# Nanobody design against ribosomal protein bL17

The target is large ribosomal subunit protein bL17 from Lawsonia intracellularis.

Target sequence: MRHKNSGKKLNRTPSHRKALFRNMANELIKHGKICTTETKAKELRRIVEPLITLALRNDLHSRRLAFQSMGDHQLVKHLFNNVAPAFVNVPGGYTRITRLALRRKGDCAPMAMIEFTCQKIDEKSI

Starting nanobody, numbered sequentially along the chain: QVQLQESGGGLVQAGGSLRLSCAVSGSDYDIVLVGWYRQAPGKQREFVASINGGGNTYYRDSVKGRFTISRDNAKNTVYLQMNSLKPEDTAVYYCNARMTPKSNPYALNHYWGQGTQVTVSS

Co-folded model of the target and the binder:
Amino acid sequence: MRHKNSGKKLNRTPSHRKALFRNMANELIKHGKICTTETKAKELRRIVEPLITLALRNDLHSRRLAFQSMGDHQLVKHLFNNVAPAFVNVPGGYTRITRLALRRKGDCAPMAMIEFTCQKIDEKSI
Amino acid sequence: QVQLQESGGGLVQAGGSLRLSCAVSGSDYDIVLVGWYRQAPGKQREFVASINGGGNTYYRDSVKGRFTISRDNAKNTVYLQMNSLKPEDTAVYYCNARMTPKSNPYALNHYWGQGTQVTVSS
């Protein structure tokens, strides 16, 4: 039986992956779109769409949970006030992943853009 | 285990009022959004109004000022008060709930009611 973090776990740390995806989620929320590898974009969608669910609920508990995940009070405020309202009448699918023609140099990883499907407010800065 | 029970539809003359109810069963769930959609014959289903867990309300432009959505947390019921009804409001009205379990506020589930007919005669 293979453990995710045992037997062969000597070369893995969940905290590094968690920090990577926290930072990527914050960048997506801040800018509305980012470019990354296709694999990372798919994982990022699984992290960001639940954050939008919390923001749609928009009570104190959901703000606390979002801050626990994002770690940035200004970005949580932006998520709740500016990003999430665009999805109130959208029954599903808050992000879109578009595969890019170019590949990342070095390892030739497939690149993609992940972006929000709706924009209610055009933010120039946070 | 979440169930939606809609009520309050019927026939009313133009200018009249109706109040729709959507009772949400499922004691271990929190509301993210509960709202109303409507579908007239031959048309696409359209958003009408919604209320979220924090109490914020959202309305389609054509119903603003005429319709009011509200929530009774003790009864876990969402109401749509429809005033100044027009023949254009004639449709089947569907309750839609987006909810998460209390044990996992990230696991969004979607539920639809069976619909209630609202008919506004001229």

All structures and binding effects below are model predictions, and experiments might show something different.

## Step 1: V32->D and L108->T

Together, V32->D in the binder's CDR1 and L108->T in CDR3 are expected to reduce affinity greatly. V32 lies against target T53, L56 and R57, and L108 also touches T53. The variant has no reliable pose. Burying a charge at position 32 is a plausible cause, but the two effects cannot be separated.

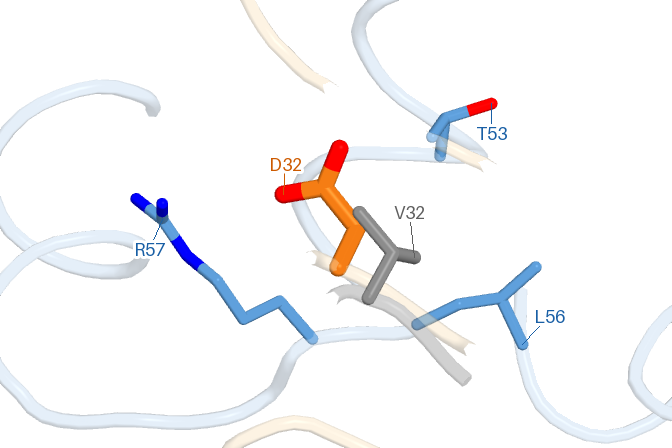
V32->D beside target T53, L56 and R57, with the old side chain gray, the new one orange and target residues blue. Dashes in these pictures mark polar contacts in a single prediction; the discussion ignores those that don't recur across predictions.

## Step 2: N52->V

Predicted affinity is lower with N52->V in CDR2. The asparagine hydrogen-bonds to the backbone of target L56 and rests against R57. Valine's side chain cannot form that bond, which may be why the model finds no convincing placement.

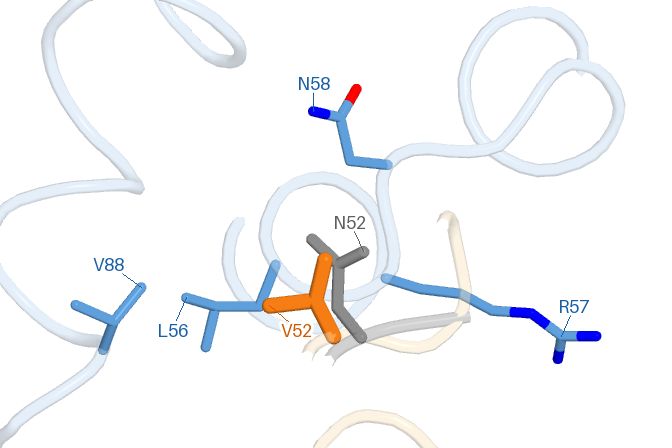
N52->V with target L56, R57, N58 and V88.

## Step 3: L33->Y

L33->Y in CDR1 is predicted to be very harmful. Leucine meets the hydrophobic target residues L56 and V88, whereas the tyrosine variant cannot be placed with confidence. The larger, more rigid ring probably does not fit there.

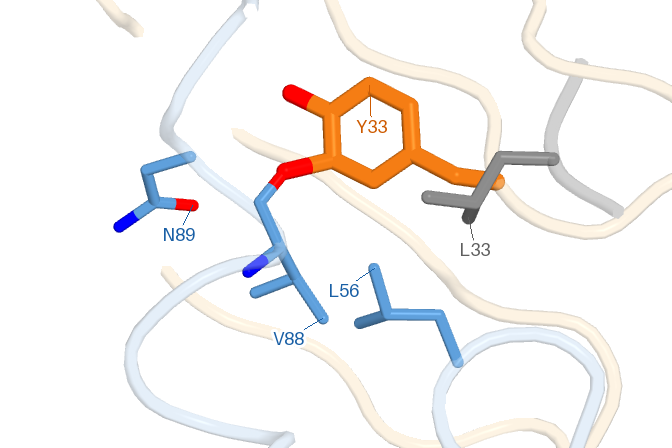
L33->Y with target L56, V88 and N89.

## Step 4: G54->R

With G54->R in CDR2, the nanobody is much less likely to bind, by the model. The glycine forms a backbone-to-backbone hydrogen bond with target R57, and no dependable pose remains without it. Arginine may crowd this close approach, and it brings positive charge near target R57 and R63.

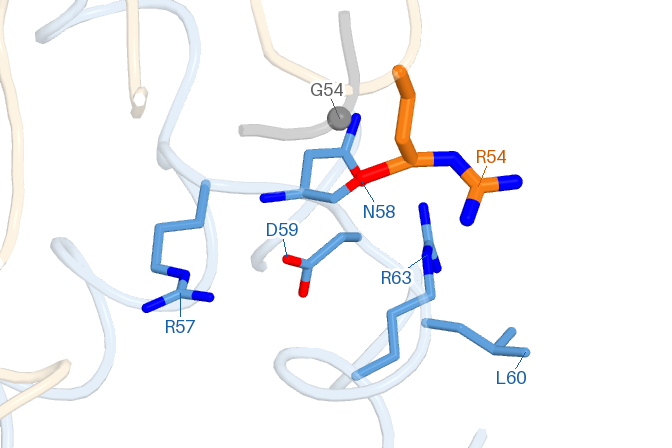
G54->R with target R57, N58, D59, L60 and R63.

## Step 5: I31->P

I31->P in CDR1 comes out ahead in the prediction, making this the best design so far. Both residues only graze target R57, although framework residue F47 gains contact with target V88. The local contacts do not explain the gain. Proline restricts the backbone, so it may steady the loop between binder D30, which forms a salt bridge with R57, and V32.

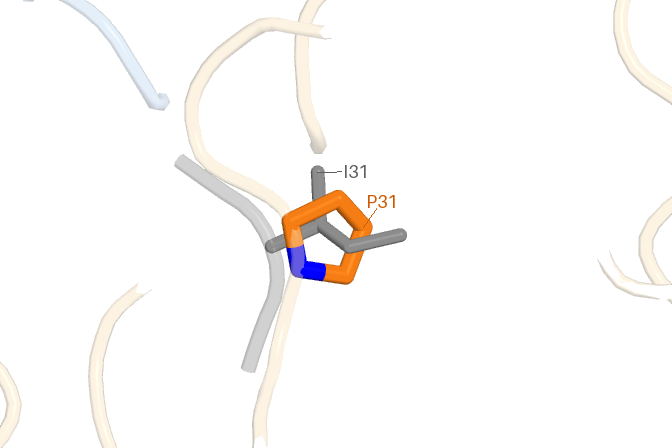
I31->P, with no target residue close enough to be drawn.

## Step 6: Y29->L and L108->E

The pairing of Y29->L in CDR1 with L108->E in CDR3 is expected to enhance affinity, and both join P31 in the best design so far. Position 29 has no lasting target contact with either residue. At 108, leucine touches only target T53, while glutamate lies against T53 and Y94 and hydrogen-bonds to both. A carboxylate suits these hydroxyl-bearing partners and is the likelier source of the gain, though neither change is tested alone.

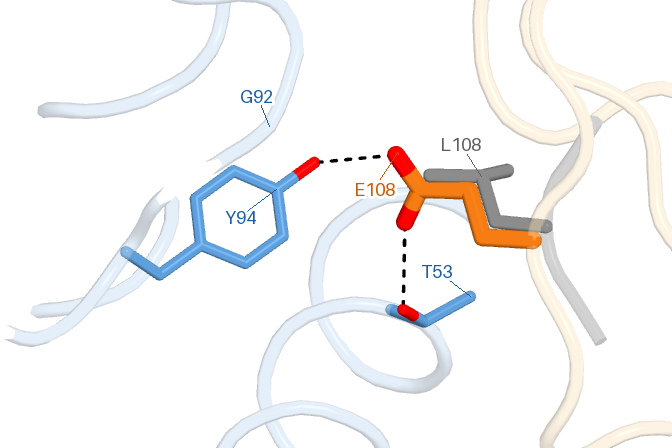
L108->E with target T53, G92 and Y94.

## Step 7: S50->T and Y58->K

S50->T and Y58->K, both in CDR2, come out behind in the prediction and are not kept. Threonine makes fuller contact with target V88 than serine does, and lysine still reaches V88. Elsewhere, binder Y37 gains a hydrogen bond to the V88 backbone and N96 meets target P91, while L33 loses target L56. These contacts give no clear reason for the decline, but a flexible, charged lysine may cover valine less well than an aromatic ring.

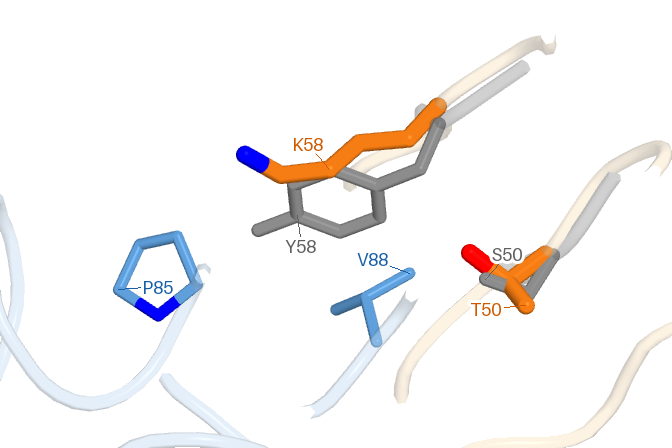
Y58->K and S50->T with target P85 and V88.

## Step 8: H110->N

Predicted affinity is about the same after H110->N in CDR3, and the best design so far keeps histidine. Its ring rests on target P91, which asparagine hardly reaches. The shifts at binder Y37, N96 and L33 from step 7 recur. Either the ring contributes little, or the new contacts make up for it.

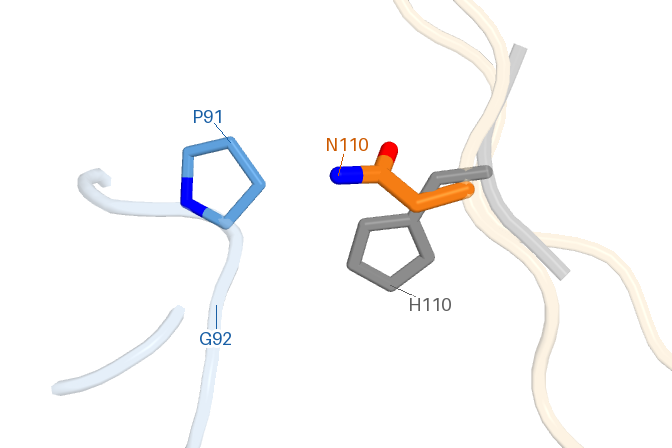
H110->N with target P91 and G92.

## Step 9: Y58->N and Y106->F

Combining Y58->N in CDR2 with Y106->F in CDR3 gives much lower predicted affinity. The asparagine still touches target V88. Phenylalanine keeps tyrosine's contacts with target P50 and L54 and adds L65, while binder L33 again loses target L56. The contacts do not account for so large a drop, which could reflect the missing ring at 58, the missing hydroxyl at 106, or both.

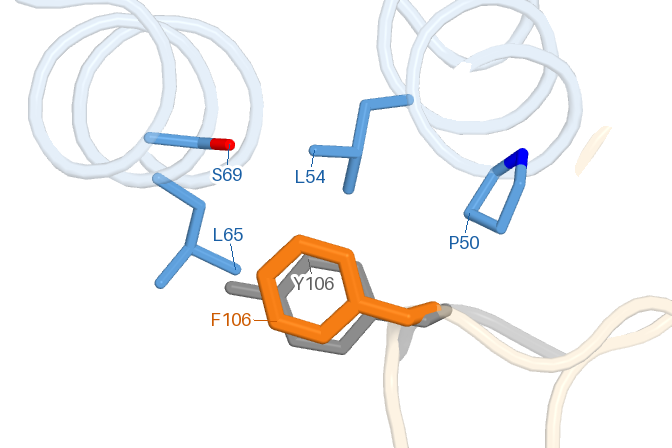
Y106->F with target P50, L54, L65 and S69.

## Step 10: T100->S and N109->H

T100->S and N109->H in CDR3 are predicted to be helpful as a pair, and the best design so far takes on both. Threonine brushes target R57, and serine brushes both T53 and R57. Neither residue at 109 holds a steady target contact. Binder Y106 now reaches target L65, and L33 loses target L56, so that loss need not be costly. A subtle adjustment of CDR3 may be responsible, but neither change can be credited individually.

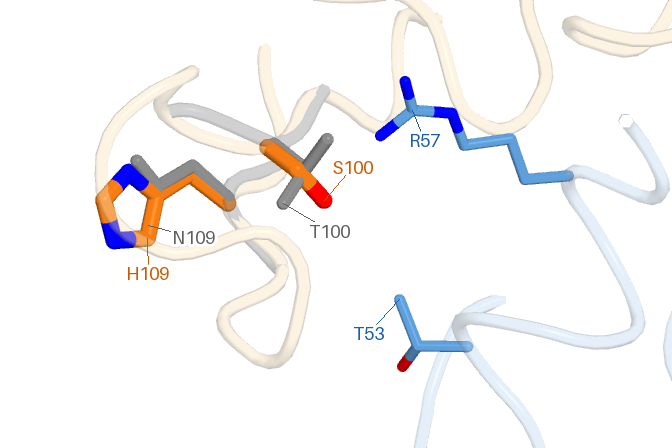
T100->S and N109->H with target T53 and R57.

## Step 11: S100->E

S100->E in CDR3 is expected to reduce affinity sharply. Serine sits lightly against target T53 and R57. Glutamate might seem a natural partner for the arginine, yet the variant yields no trustworthy pose. Since threonine and serine are both accommodated, the site probably lacks room for a longer, charged side chain.

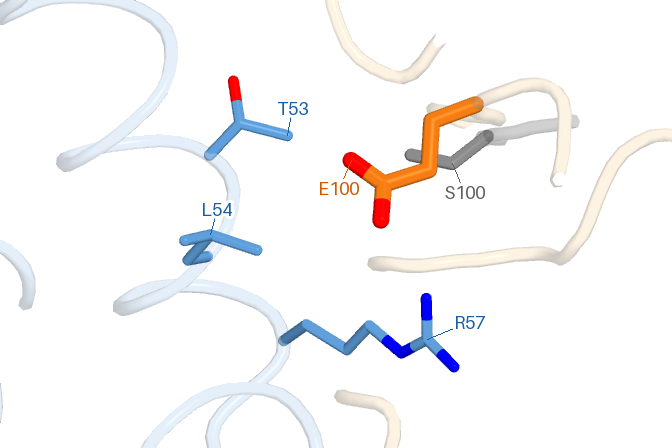
S100->E laid onto the earlier design's pose, with target T53, L54 and R57.

## Step 12: Y106->F and E108->Y

The CDR3 changes Y106->F and E108->Y come out far behind in the prediction. Phenylalanine retains target P50 and L54 but loses L65. Tyrosine at 108 still touches target T53 and Y94 and hydrogen-bonds to Y94, but glutamate's bond to T53 is gone. At target P91, binder H110 gains a backbone hydrogen bond and R98 loses contact. The lost T53 bond may matter, although F106 also appears in the large drop of step 9.

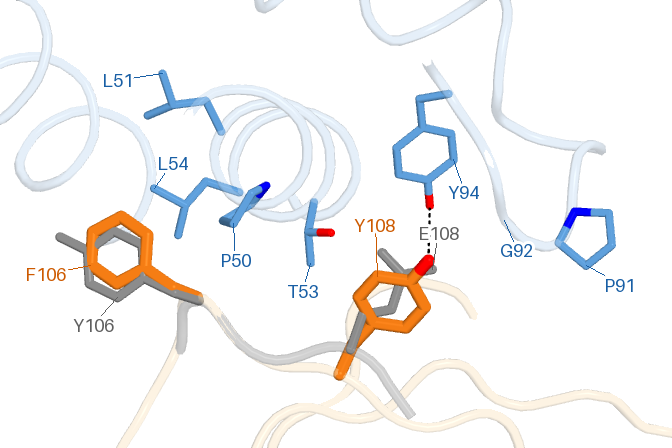
Y106->F and E108->Y with target P50, L51, T53, L54, P91, G92 and Y94.

## Step 13: G54->A and Y106->L

With G54->A in CDR2 and Y106->L in CDR3, the design is less likely to bind, by the model. Alanine preserves the backbone bond to target R57 and adds contact with target N58 and D59. Leucine keeps target P50 and L54 but misses L65.

Binder S100 and P105 gain hydrogen bonds to R57, and W112 meets target P91. However, binder D30 loses its contact and salt bridge with R57, and G53 loses its backbone bond to it. The new contacts appear not to repay the losses, and either change could be responsible.

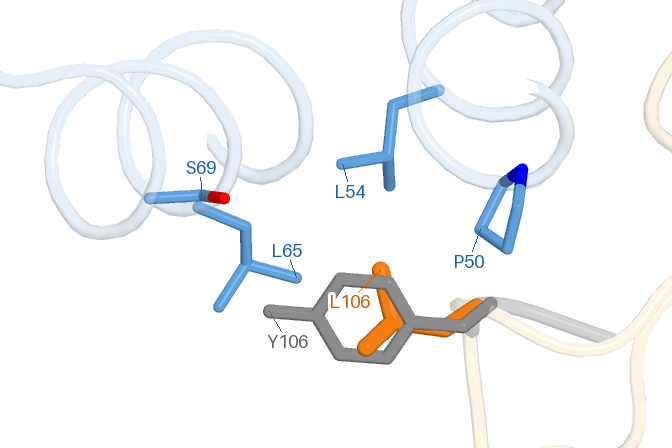
Y106->L with target P50, L54, L65 and S69.

## Step 14: V32->W and E108->Y

V32->W in CDR1 together with E108->Y in CDR3 is predicted to be strongly harmful. Tryptophan touches the same target residues as valine: T53, L56 and R57. Tyrosine hydrogen-bonds to target Y94 but lacks glutamate's bond to T53 and its snug fit against Y94.

Binder D30 and N52 no longer lie against R57, and G53 loses its backbone bond to it, although N52 gains a bond to the R57 backbone and P105 moves against that residue. Binder D61 also comes near the like-charged target D122. The bulky tryptophan may push the interface out of register, but its effect is not isolated.

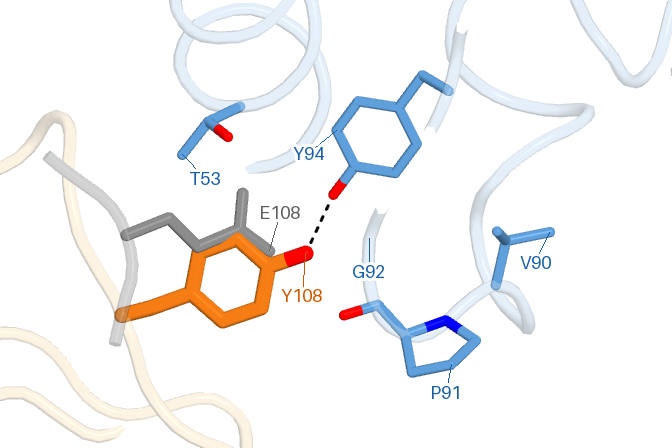
E108->Y with target T53, V90, P91, G92 and Y94.

## Step 15: V32->L

Predicted affinity is far lower with V32->L in CDR1. Valine nestles among target T53, L56 and R57, while the leucine variant has no credible pose. This lone change preserves hydrophobicity, which suggests that the site depends on valine's compact, branched shape.

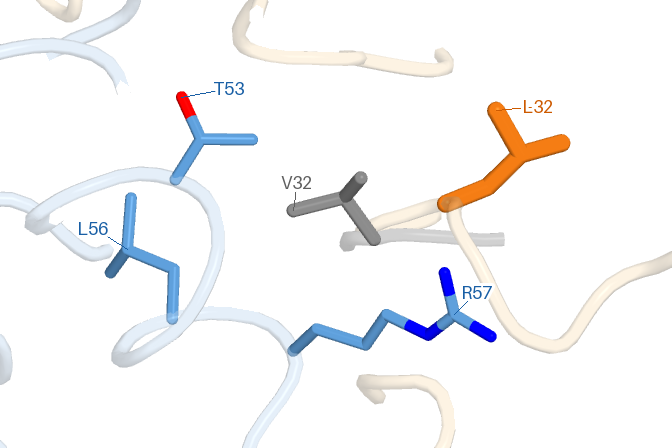
V32->L laid onto the earlier design's pose, with target T53, L56 and R57.

## What the target wants

The best design overall comes from step 10 and carries Y29->L, I31->P, T100->S, L108->E and N109->H. It is predicted to bind far better than the starting nanobody, with moderate confidence in the modelled interface.

Final sequence: QVQLQESGGGLVQAGGSLRLSCAVSGSDLDPVLVGWYRQAPGKQREFVASINGGGNTYYRDSVKGRFTISRDNAKNTVYLQMNSLKPEDTAVYYCNARMSPKSNPYAEHHYWGQGTQVTVSS

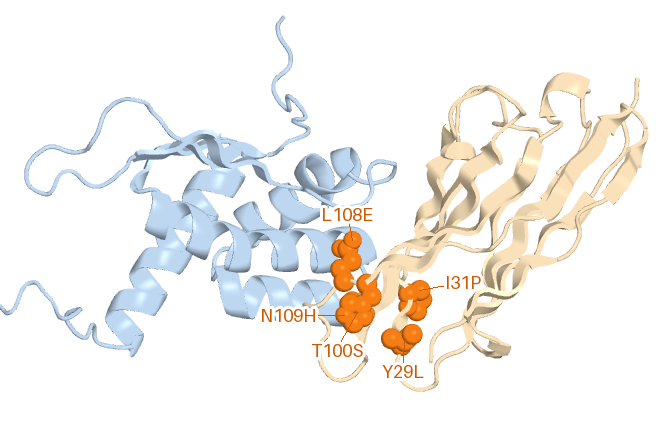
The whole final complex, with the target pale blue, the binder pale orange and side chains that differ from the start as orange spheres.

Around target L56 and R57, the predictions favor a close fit with specific polar contacts. Binder D30 supplies a salt bridge, N52 a side-chain hydrogen bond, and G53 and G54 backbone bonds. Compact V32 fits best there, with proline beside it and a small, neutral residue at 100.

At the target's F87 to Y94 stretch, binder L33, F47 and Y58 cover V88, while R98, which no step changes, hydrogen-bonds to the target backbone and Y94. The favored designs bridge target T53 and Y94 with E108 and lay Y106 across target P50, L54 and L65, though the evidence for Y58, Y106 and E108 comes only from paired changes. Position 110 accepts histidine or asparagine.

The predictions argue against enlarging binder positions 32, 33 and 54, putting glutamate at 100, or removing the hydrogen-bonding side chain at 52. They also favor preserving the network around target R57 over simply adding contacts.